The target was an ANTAR domain-containing protein from Streptomyces.

Target sequence: MQSPAPRSRFTELSTATVHPGLAEAEHSRLSHVLAARSTLRMAEGALMVLGPMPLDDAARCLVGLSRMLTMHAHVVAEHVLDLVQGKPVPAHVGDALQAVLSQYRT

Starting antibody Fv, with VH and VL each numbered sequentially: VH: EVQLVQSGAEVKKPGESLKISCKGSGYTFTDYPIGWVRQMPGKGLEWMGIINPEYDFTRYSPSFQGQVTISADKSISTAYLQWSSLKASDTAMYYCARPSQEGGWYGALDYWGQGTLVTVSS VL: QSVLTQPPSVSGAPGQRVTISCTGSSSNIGAGLSVHWYQQLPGTAPKLLIYGNNKRPSGVPDRFSGSKSGTSASLAITGLQSEDEADYYCQSVDINEAIGVFGGGTKLTVL

Structure prediction before any mutation:
Amino acid sequence: MQSPAPRSRFTELSTATVHPGLAEAEHSRLSHVLAARSTLRMAEGALMVLGPMPLDDAARCLVGLSRMLTMHAHVVAEHVLDLVQGKPVPAHVGDALQAVLSQYRT
Amino acid sequence: EVQLVQSGAEVKKPGESLKISCKGSGYTFTDYPIGWVRQMPGKGLEWMGIINPEYDFTRYSPSFQGQVTISADKSISTAYLQWSSLKASDTAMYYCARPSQEGGWYGALDYWGQGTLVTVSS
Amino acid sequence: QSVLTQPPSVSGAPGQRVTISCTGSSSNIGAGLSVHWYQQLPGTAPKLLIYGNNKRPSGVPDRFSGSKSGTSASLAITGLQSEDEADYYCQSVDINEAIGVFGGGTKLTVL
């Protein structure tokens, strides 16, 4: 009788660094920014193929979806990436994407 | 049952501040956005803006950007509409409403507050 | 004025059919997003009447119906009754502005 995989419990307690100064806070903030940028760039690439559309239009598409869905752009980007990987996305995200794509296609 | 209960009517003078509230009950507050709608006397409905409490995401219609502040306090399931300096032209009925989970801005407004009448006069 | 255009008023006799139009563009109604309709009885908050172009919430009689075609939507009311006297608003999204928009509203008078 094996316990469930303990992966999440071991990663929850690695926040032991206290007062490393501004450098640690800056590193954490930079890591979040870089991860969000990577997700956004991958989703822009996906939209360039899905349209098809130029990069500038893909970027505007993500901003438009973010505003329309009241979601941060990186959350929308995650959904776009889930869609192209065949993973489920919320129905309203799919509907909004279809509508926005129709505005960028010729 | 889902309810949106708004704060009571307000009578104010130009230049005063005001914060009106919309308390949601009967549902998980962070699962849905809250929109604010203005209706000036004898006029139609105007979409002012929307807040998604889950992401702390707020967006305003262009004519209301910089004119009001929309906020929420998740701990008490309450959304707010606030003016820093009221004008006589702010006299109107203000409704909060909940878009359905389907699509944020374009979701059906399936529940409405009762409205808060704001009167601004000298 | 309003991005979505509705007639300012319509009227009909009891038992008749009336329609209320909501005219938009390819950036709102024509973008494939749903159109919703609201009824506002005098002195009350608006109430959802039709959602998803043509669906009725529980409690809305089937004499209310909606449709969408191209860049326009229509609300039809058959068997007109005096209690139908109200203001009616359509709602959609303008995808270029990424905002919600209401029609200007239509006052229905029952003669």

All structures and binding outcomes described here were computed, and none was measured.

Round 1 tried VH Asn52Thr, and predicted binding went down relative to the template, meaning the best design so far, here the starting Fv. In CDR-H2, Asn52 had hydrogen-bonded to both the backbone and the side chain of target Thr70. The variant could not be placed reliably on the target. Threonine is shorter and lacks an amide, so it probably could not reproduce those bonds.

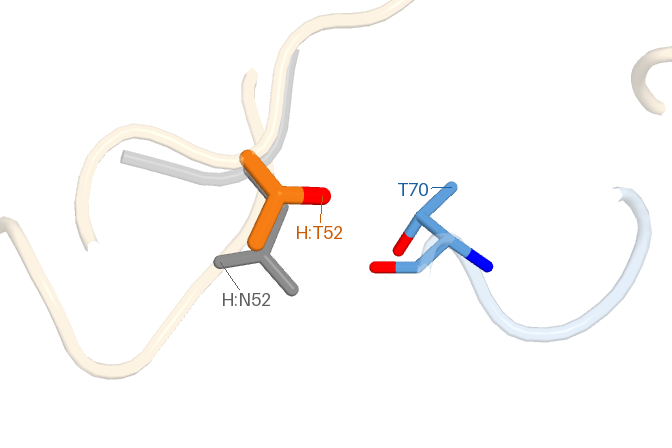
VH Asn52Thr near target Thr70, overlaid on the template's pose, with the old side chain gray, the new one orange and target residues blue. Throughout, dashed lines are the polar contacts of just the one model drawn; the text counts only contacts that most of the models share.

In round 2, the computed affinity of the VH Phe57Asn variant declined. This CDR-H2 phenylalanine had rested against the target loop formed by Thr70, Met71 and His72, whereas asparagine left the binding mode uncertain. A small polar amide was likely a poor replacement for the ring's nonpolar surface.

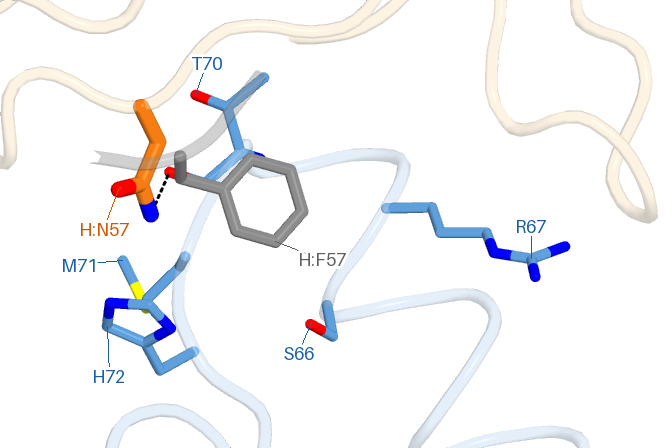
VH Phe57Asn with target Ser66, Arg67, Thr70, Met71 and His72.

VH Asn52Asp, in round 3, was predicted to hinder binding. No dependable complex emerged to compare with the original hydrogen bonding to target Thr70. Aspartate has nearly the shape of asparagine but carries a charge and cannot donate a hydrogen bond, which suggested that shape alone was insufficient here.

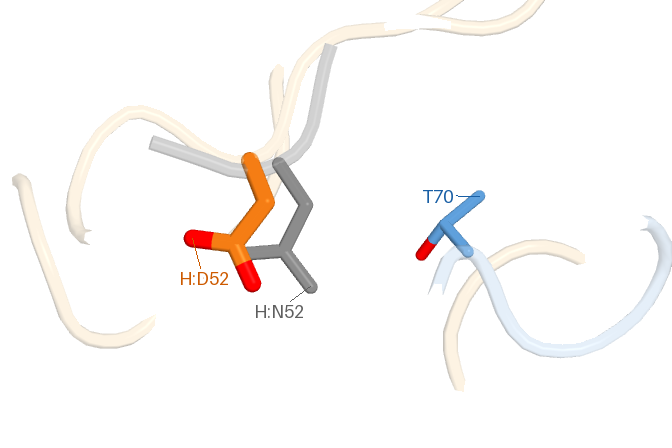
VH Asn52Asp overlaid on the template's pose, beside target Thr70.

Round 4 assessed VH Pro33Leu, which was modelled as binding less strongly than the template. The CDR-H1 proline had only grazed target Thr70, and the variant's placement was unresolved. So light a contact explained little, though leucine may have crowded the site or changed the shape of the binder's loop.

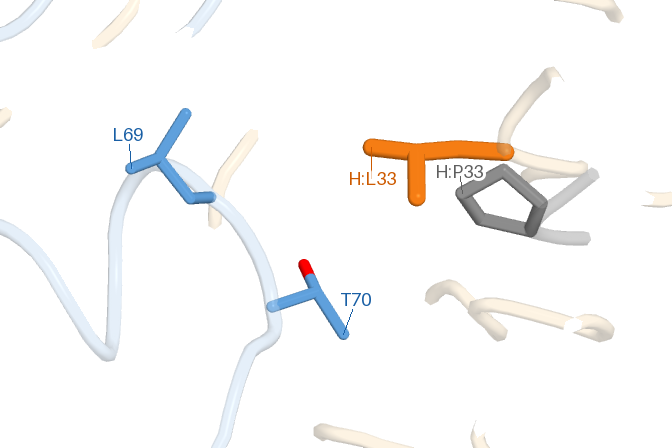
VH Pro33Leu with target Leu69 and Thr70.

According to the model, VH Tyr55Gly + VL Ser27Asp probably lowered affinity in round 5. The CDR-H2 tyrosine had lain against target Met71, while the CDR-L1 serine had no consistent partner. The pair gave no trustworthy bound structure. Trading a ring for flexible glycine was a plausible cause, but neither substitution was tested alone.

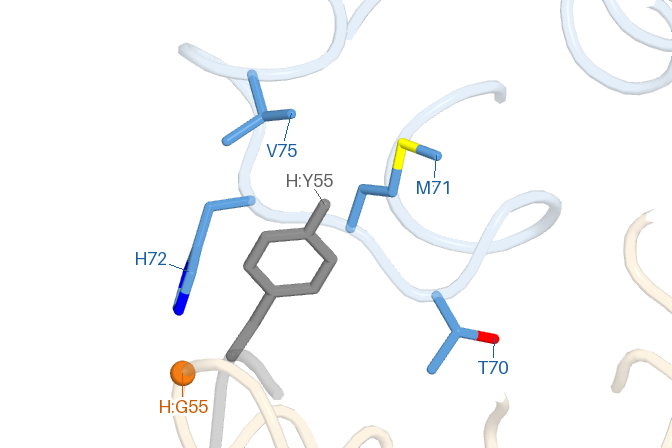
VH Tyr55Gly with target Thr70, Met71, His72 and Val75.

With VH Phe57Leu in round 6, predicted binding went up, and this variant became the template. Leucine covered the same target residues as phenylalanine, namely Thr70, Met71 and His72, while VH Ile50 lost its packing against Thr70. Given the poorer result with asparagine, position 57 seemed to favor a hydrophobic side chain, with a compact aliphatic one perhaps fitting the loop better than a flat ring.

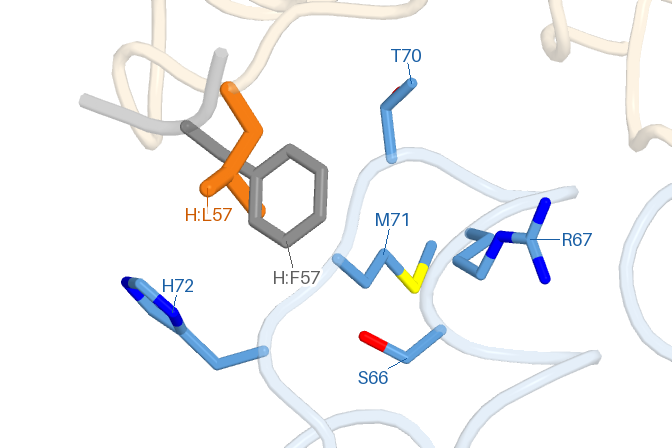
VH Phe57Leu with target Ser66, Arg67, Thr70, Met71 and His72.

For round 7's VH Asn52Gln variant, computed affinity declined sharply. In the new template, Asn52 hydrogen-bonded to the backbone of target Thr70 and also sat snugly against that residue. Glutamine yielded no well-defined complex. It retained the amide, so its extra methylene presumably pushed that group out of position.

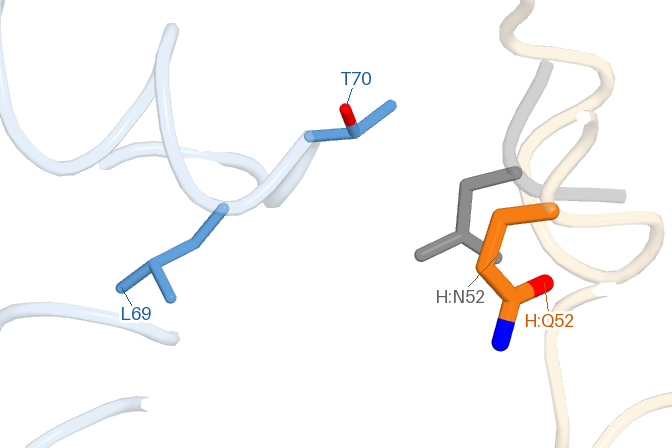
VH Asn52Gln with target Leu69 and Thr70.

In round 8, VH Ile50Leu hindered modelled binding. This CDR-H2 residue only brushed target Thr70 before and after the substitution, so the contacts did not account for the loss. Isoleucine's branching may have been better at supporting its neighbors within the antibody.

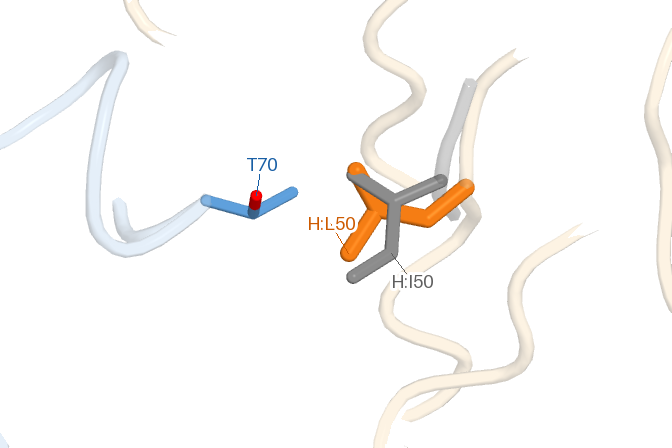
VH Ile50Leu beside target Thr70.

Round 9 assessed VH Tyr55Asn, which was expected to bind about as strongly as the template. Tyrosine had packed against target Met71, His72 and Val75, while asparagine instead hydrogen-bonded to the backbone of target Thr70. Elsewhere, the VL Ser26 backbone gained a hydrogen bond to target Gln103 and VL Ala31 met target Ala99, but VH Asn52 lost its packing against Thr70. The gains and losses apparently cancelled, and the template kept tyrosine.

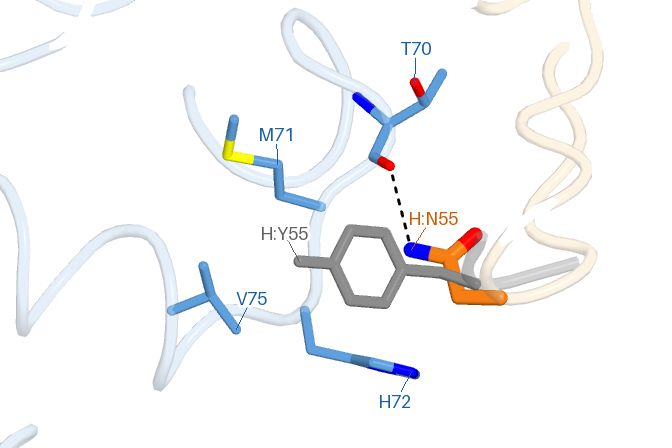
VH Tyr55Asn with target Thr70, Met71, His72 and Val75.

By the model's estimate, VH Asn52Ser greatly lowered affinity in round 10. Where asparagine had both packed against target Thr70 and bonded to its backbone, serine produced no convincing bound arrangement. Its hydroxyl can donate a hydrogen bond, but the side chain was probably too short to do the same job.

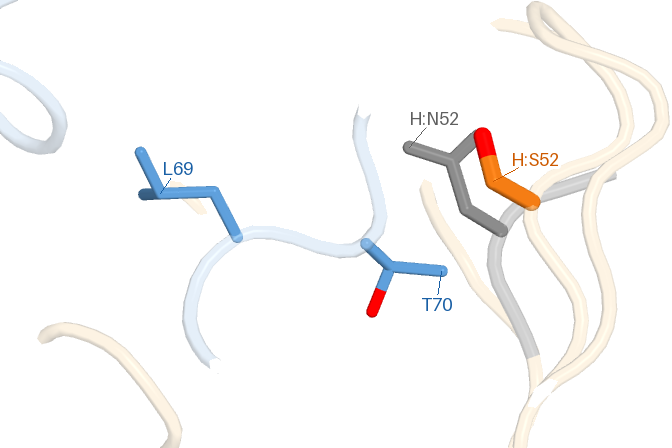
VH Asn52Ser with target Leu69 and Thr70.

Round 11 brought VH Arg59Trp, and predicted binding went down. The CDR-H2 arginine had packed against target Arg67 despite their shared positive charge. Tryptophan removed that repulsion, kept the packing and reached target Thr70, while VL Val93 replaced VL Ala98 against target Met68. These contacts offered no clear reason for the decline, and relieving a like-charge pair was evidently not enough.

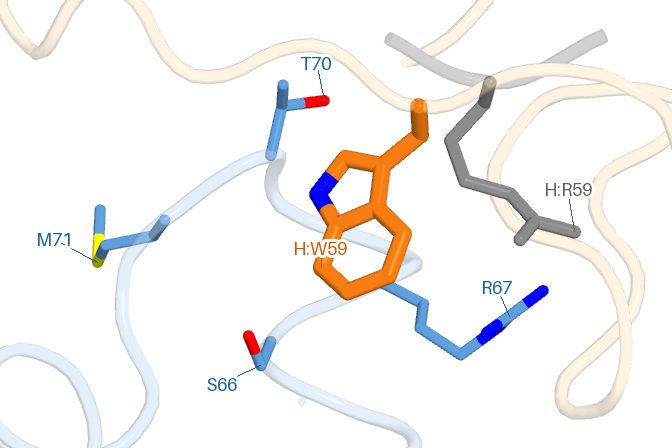
VH Arg59Trp with target Ser66, Arg67, Thr70 and Met71.

For VH Leu57Tyr + VH Gly103Leu, in round 12, computed affinity declined. Tyrosine covered target Thr70, Met71 and His72 as leucine had. In CDR-H3, Leu103 skimmed target Ala91 and Asp95, where glycine had made no lasting contact.

Around them, VH Ile50 regained its packing against target Thr70, VH Tyr55 exchanged packing for a backbone hydrogen bond to target His72, and the VL Ser26 backbone bonded to target Gln103. VL Ala98 lost its packing against target Arg67 and Met68. A penalty for restoring a ring at VH position 57 would have fitted round 6, but the effects of the substitutions could not be separated.

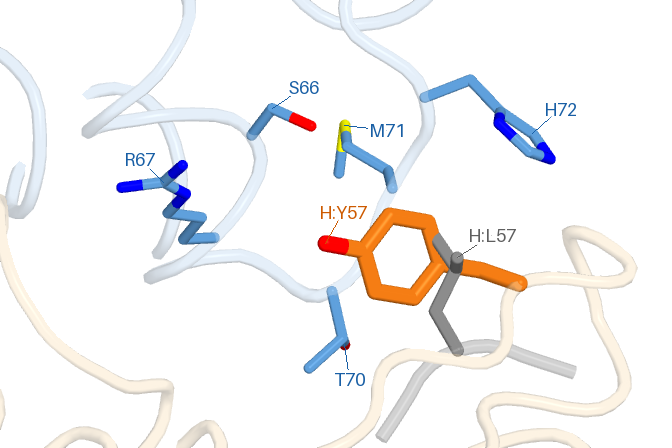
VH Leu57Tyr with target Ser66, Arg67, Thr70, Met71 and His72.

VL Asn96Thr, in round 13, was essentially neutral for predicted binding and was not carried forward. Both side chains made only glancing contact with target Arg67 from CDR-L3. Exchanging one small polar residue for another seemed to matter little at this edge of the interface.

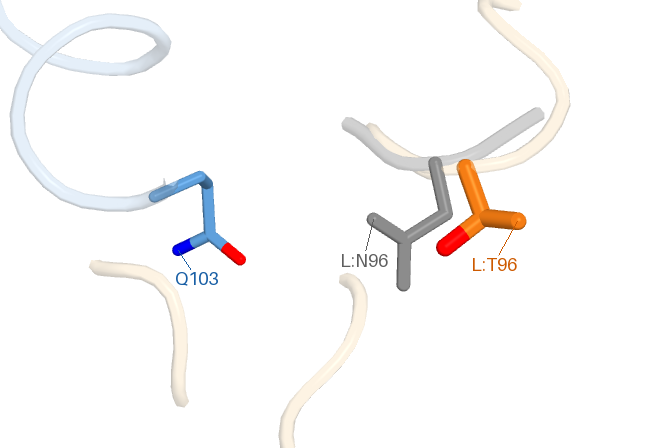
VL Asn96Thr with target Gln103.

Round 14 assessed VH Gln101His + VH Trp105Ala, and the variant was modelled as binding more strongly than the template. Neither of the old CDR-H3 residues had held a consistent target contact in that template. His101 now hydrogen-bonded to target His92 and packed against it, while Ala105 lightly touched target Asp95. An imidazole offers both a flat face and polar nitrogens, which could suit a histidine partner, although removing the bulky tryptophan may also have helped the loop settle. The gain belonged to the pair, and both substitutions entered the template.

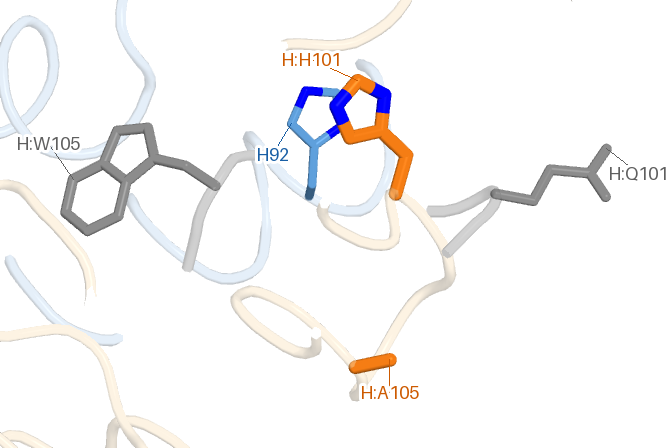
VH Gln101His + VH Trp105Ala with target His92, the old binder overlaid on the new pose.

In round 15, the model indicated that VL Ile95Leu lowered affinity by a wide margin. This CDR-L3 isoleucine had nestled against Met68, Val100 and Gln103 on the target's helices, and with leucine the complex could not be modelled reliably. The two residues are equal in size and similarly hydrophobic, so the position of the branch probably determined the fit.

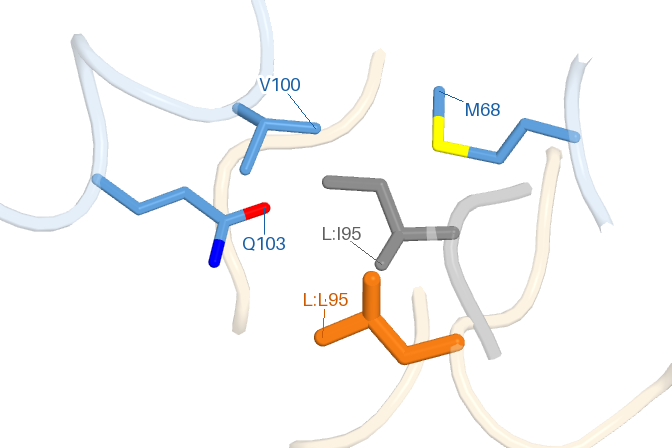
VL Ile95Leu with target Met68, Val100 and Gln103.

Round 16 applied VH Asn52Asp to the current template, and predicted binding went down steeply. Asn52 had still been packing against target Thr70 and bonding to its backbone, and aspartate again left the pose in doubt. The substitutions adopted since round 3 had apparently done nothing to relax the need for a neutral amide.

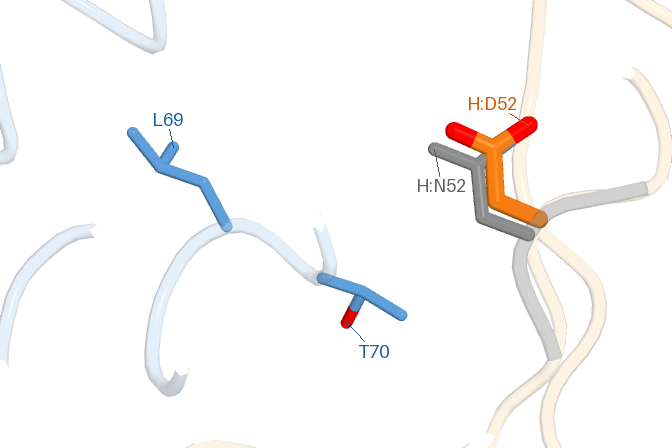
VH Asn52Asp overlaid on the template's pose, with target Leu69 and Thr70.

For the VH His101Pro variant of round 17, computed affinity declined markedly. The hydrogen bond and packing with target His92 gave way to a marginal touch, and VH Tyr106 lost its packing against target Asp95 and Ala96. This supported a role for the histidine, but proline also constrains the backbone and may have distorted CDR-H3, so it did not settle the credit for round 14.

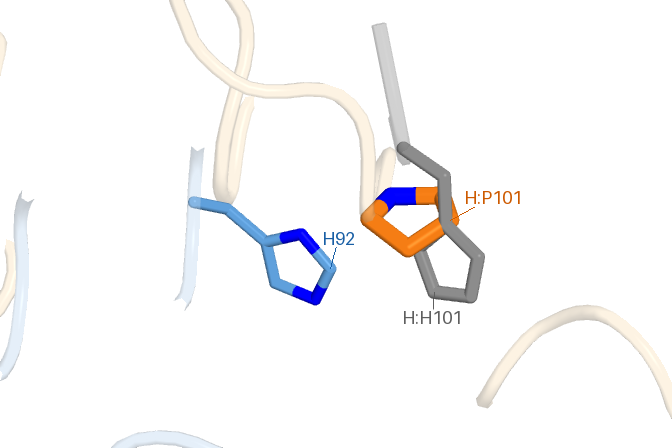
VH His101Pro with target His92, the old binder overlaid on the new pose.

In round 18, VL Asn96Ile helped predicted binding and was taken into the template. Asparagine had no persistent target contact by this stage, and isoleucine only grazed target Arg67. Meanwhile, VH Arg59 came close to the like-charged Arg67, and VH Tyr106 lost packing against target Leu69 and His92. These changes did not explain the gain. Since threonine, also beta-branched, had been neutral on an earlier template, isoleucine's greater hydrophobicity may have mattered.

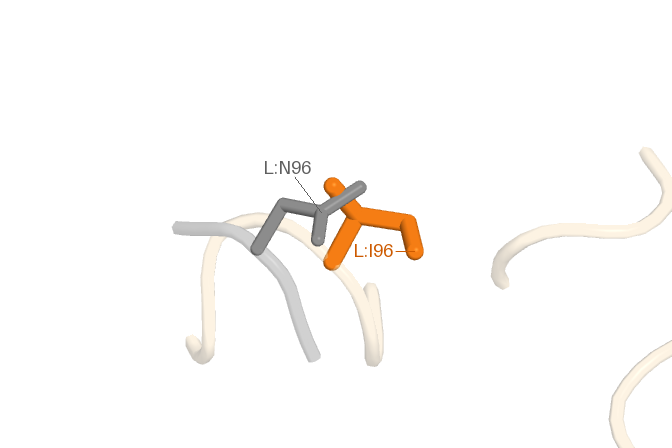
VL Asn96Ile, with no target residue near enough to be drawn.

The best design in the series carried VH Phe57Leu + VH Gln101His + VH Trp105Ala + VL Asn96Ile, and its predicted binding was far better than that of the starting Fv.

Its sequence was: VH: EVQLVQSGAEVKKPGESLKISCKGSGYTFTDYPIGWVRQMPGKGLEWMGIINPEYDLTRYSPSFQGQVTISADKSISTAYLQWSSLKASDTAMYYCARPSHEGGAYGALDYWGQGTLVTVSS VL: QSVLTQPPSVSGAPGQRVTISCTGSSSNIGAGLSVHWYQQLPGTAPKLLIYGNNKRPSGVPDRFSGSKSGTSASLAITGLQSEDEADYYCQSVDIIEAIGVFGGGTKLTVL

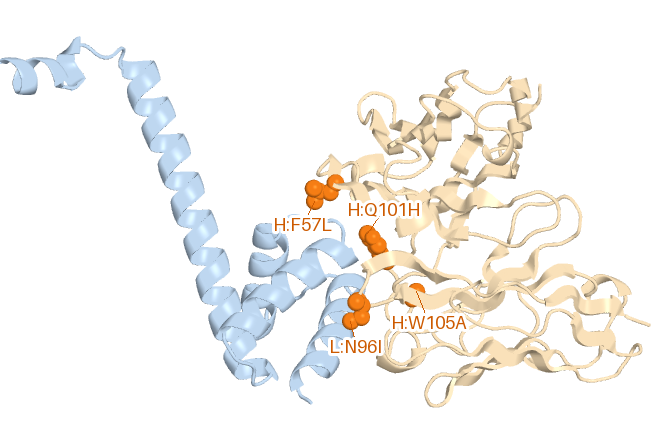
The whole final complex, with the target pale blue, the binder pale orange and the side chains that differ from the start shown as orange spheres.

Overall, the predictions favored a binder that held the target's Thr70 to His72 loop with CDR-H2 and met the neighboring helices with CDR-H3 and CDR-L3. At the loop, they called for asparagine at VH 52 to bond to the backbone of target Thr70, and for a compact hydrophobic residue, leucine, at VH 57. VH 55 accepted either a packing tyrosine or a hydrogen-bonding asparagine.

On the helices, they favored isoleucine at VL 95, which in the final complex lay against target Met68, Ala99, Val100 and Gln103. They also favored histidine at VH 101 facing target His92, paired with alanine at VH 105, and isoleucine at the peripheral VL 96. VH Tyr106 bonded to the backbone of target Met68 and packed against Met68, Asp95 and Ala96, although no alternative was tried there.

The substitutions the predictions most clearly argued against were threonine, aspartate, glutamine or serine at VH 52, leucine at VL 95 and proline at VH 101. Asparagine at VH 57, leucine at VH 33 or VH 50 and tryptophan at VH 59 were also disfavored. Several of the largest predicted losses came from conservative substitutions, suggesting that this target was sensitive to the exact length, branching and hydrogen-bonding ability of a side chain.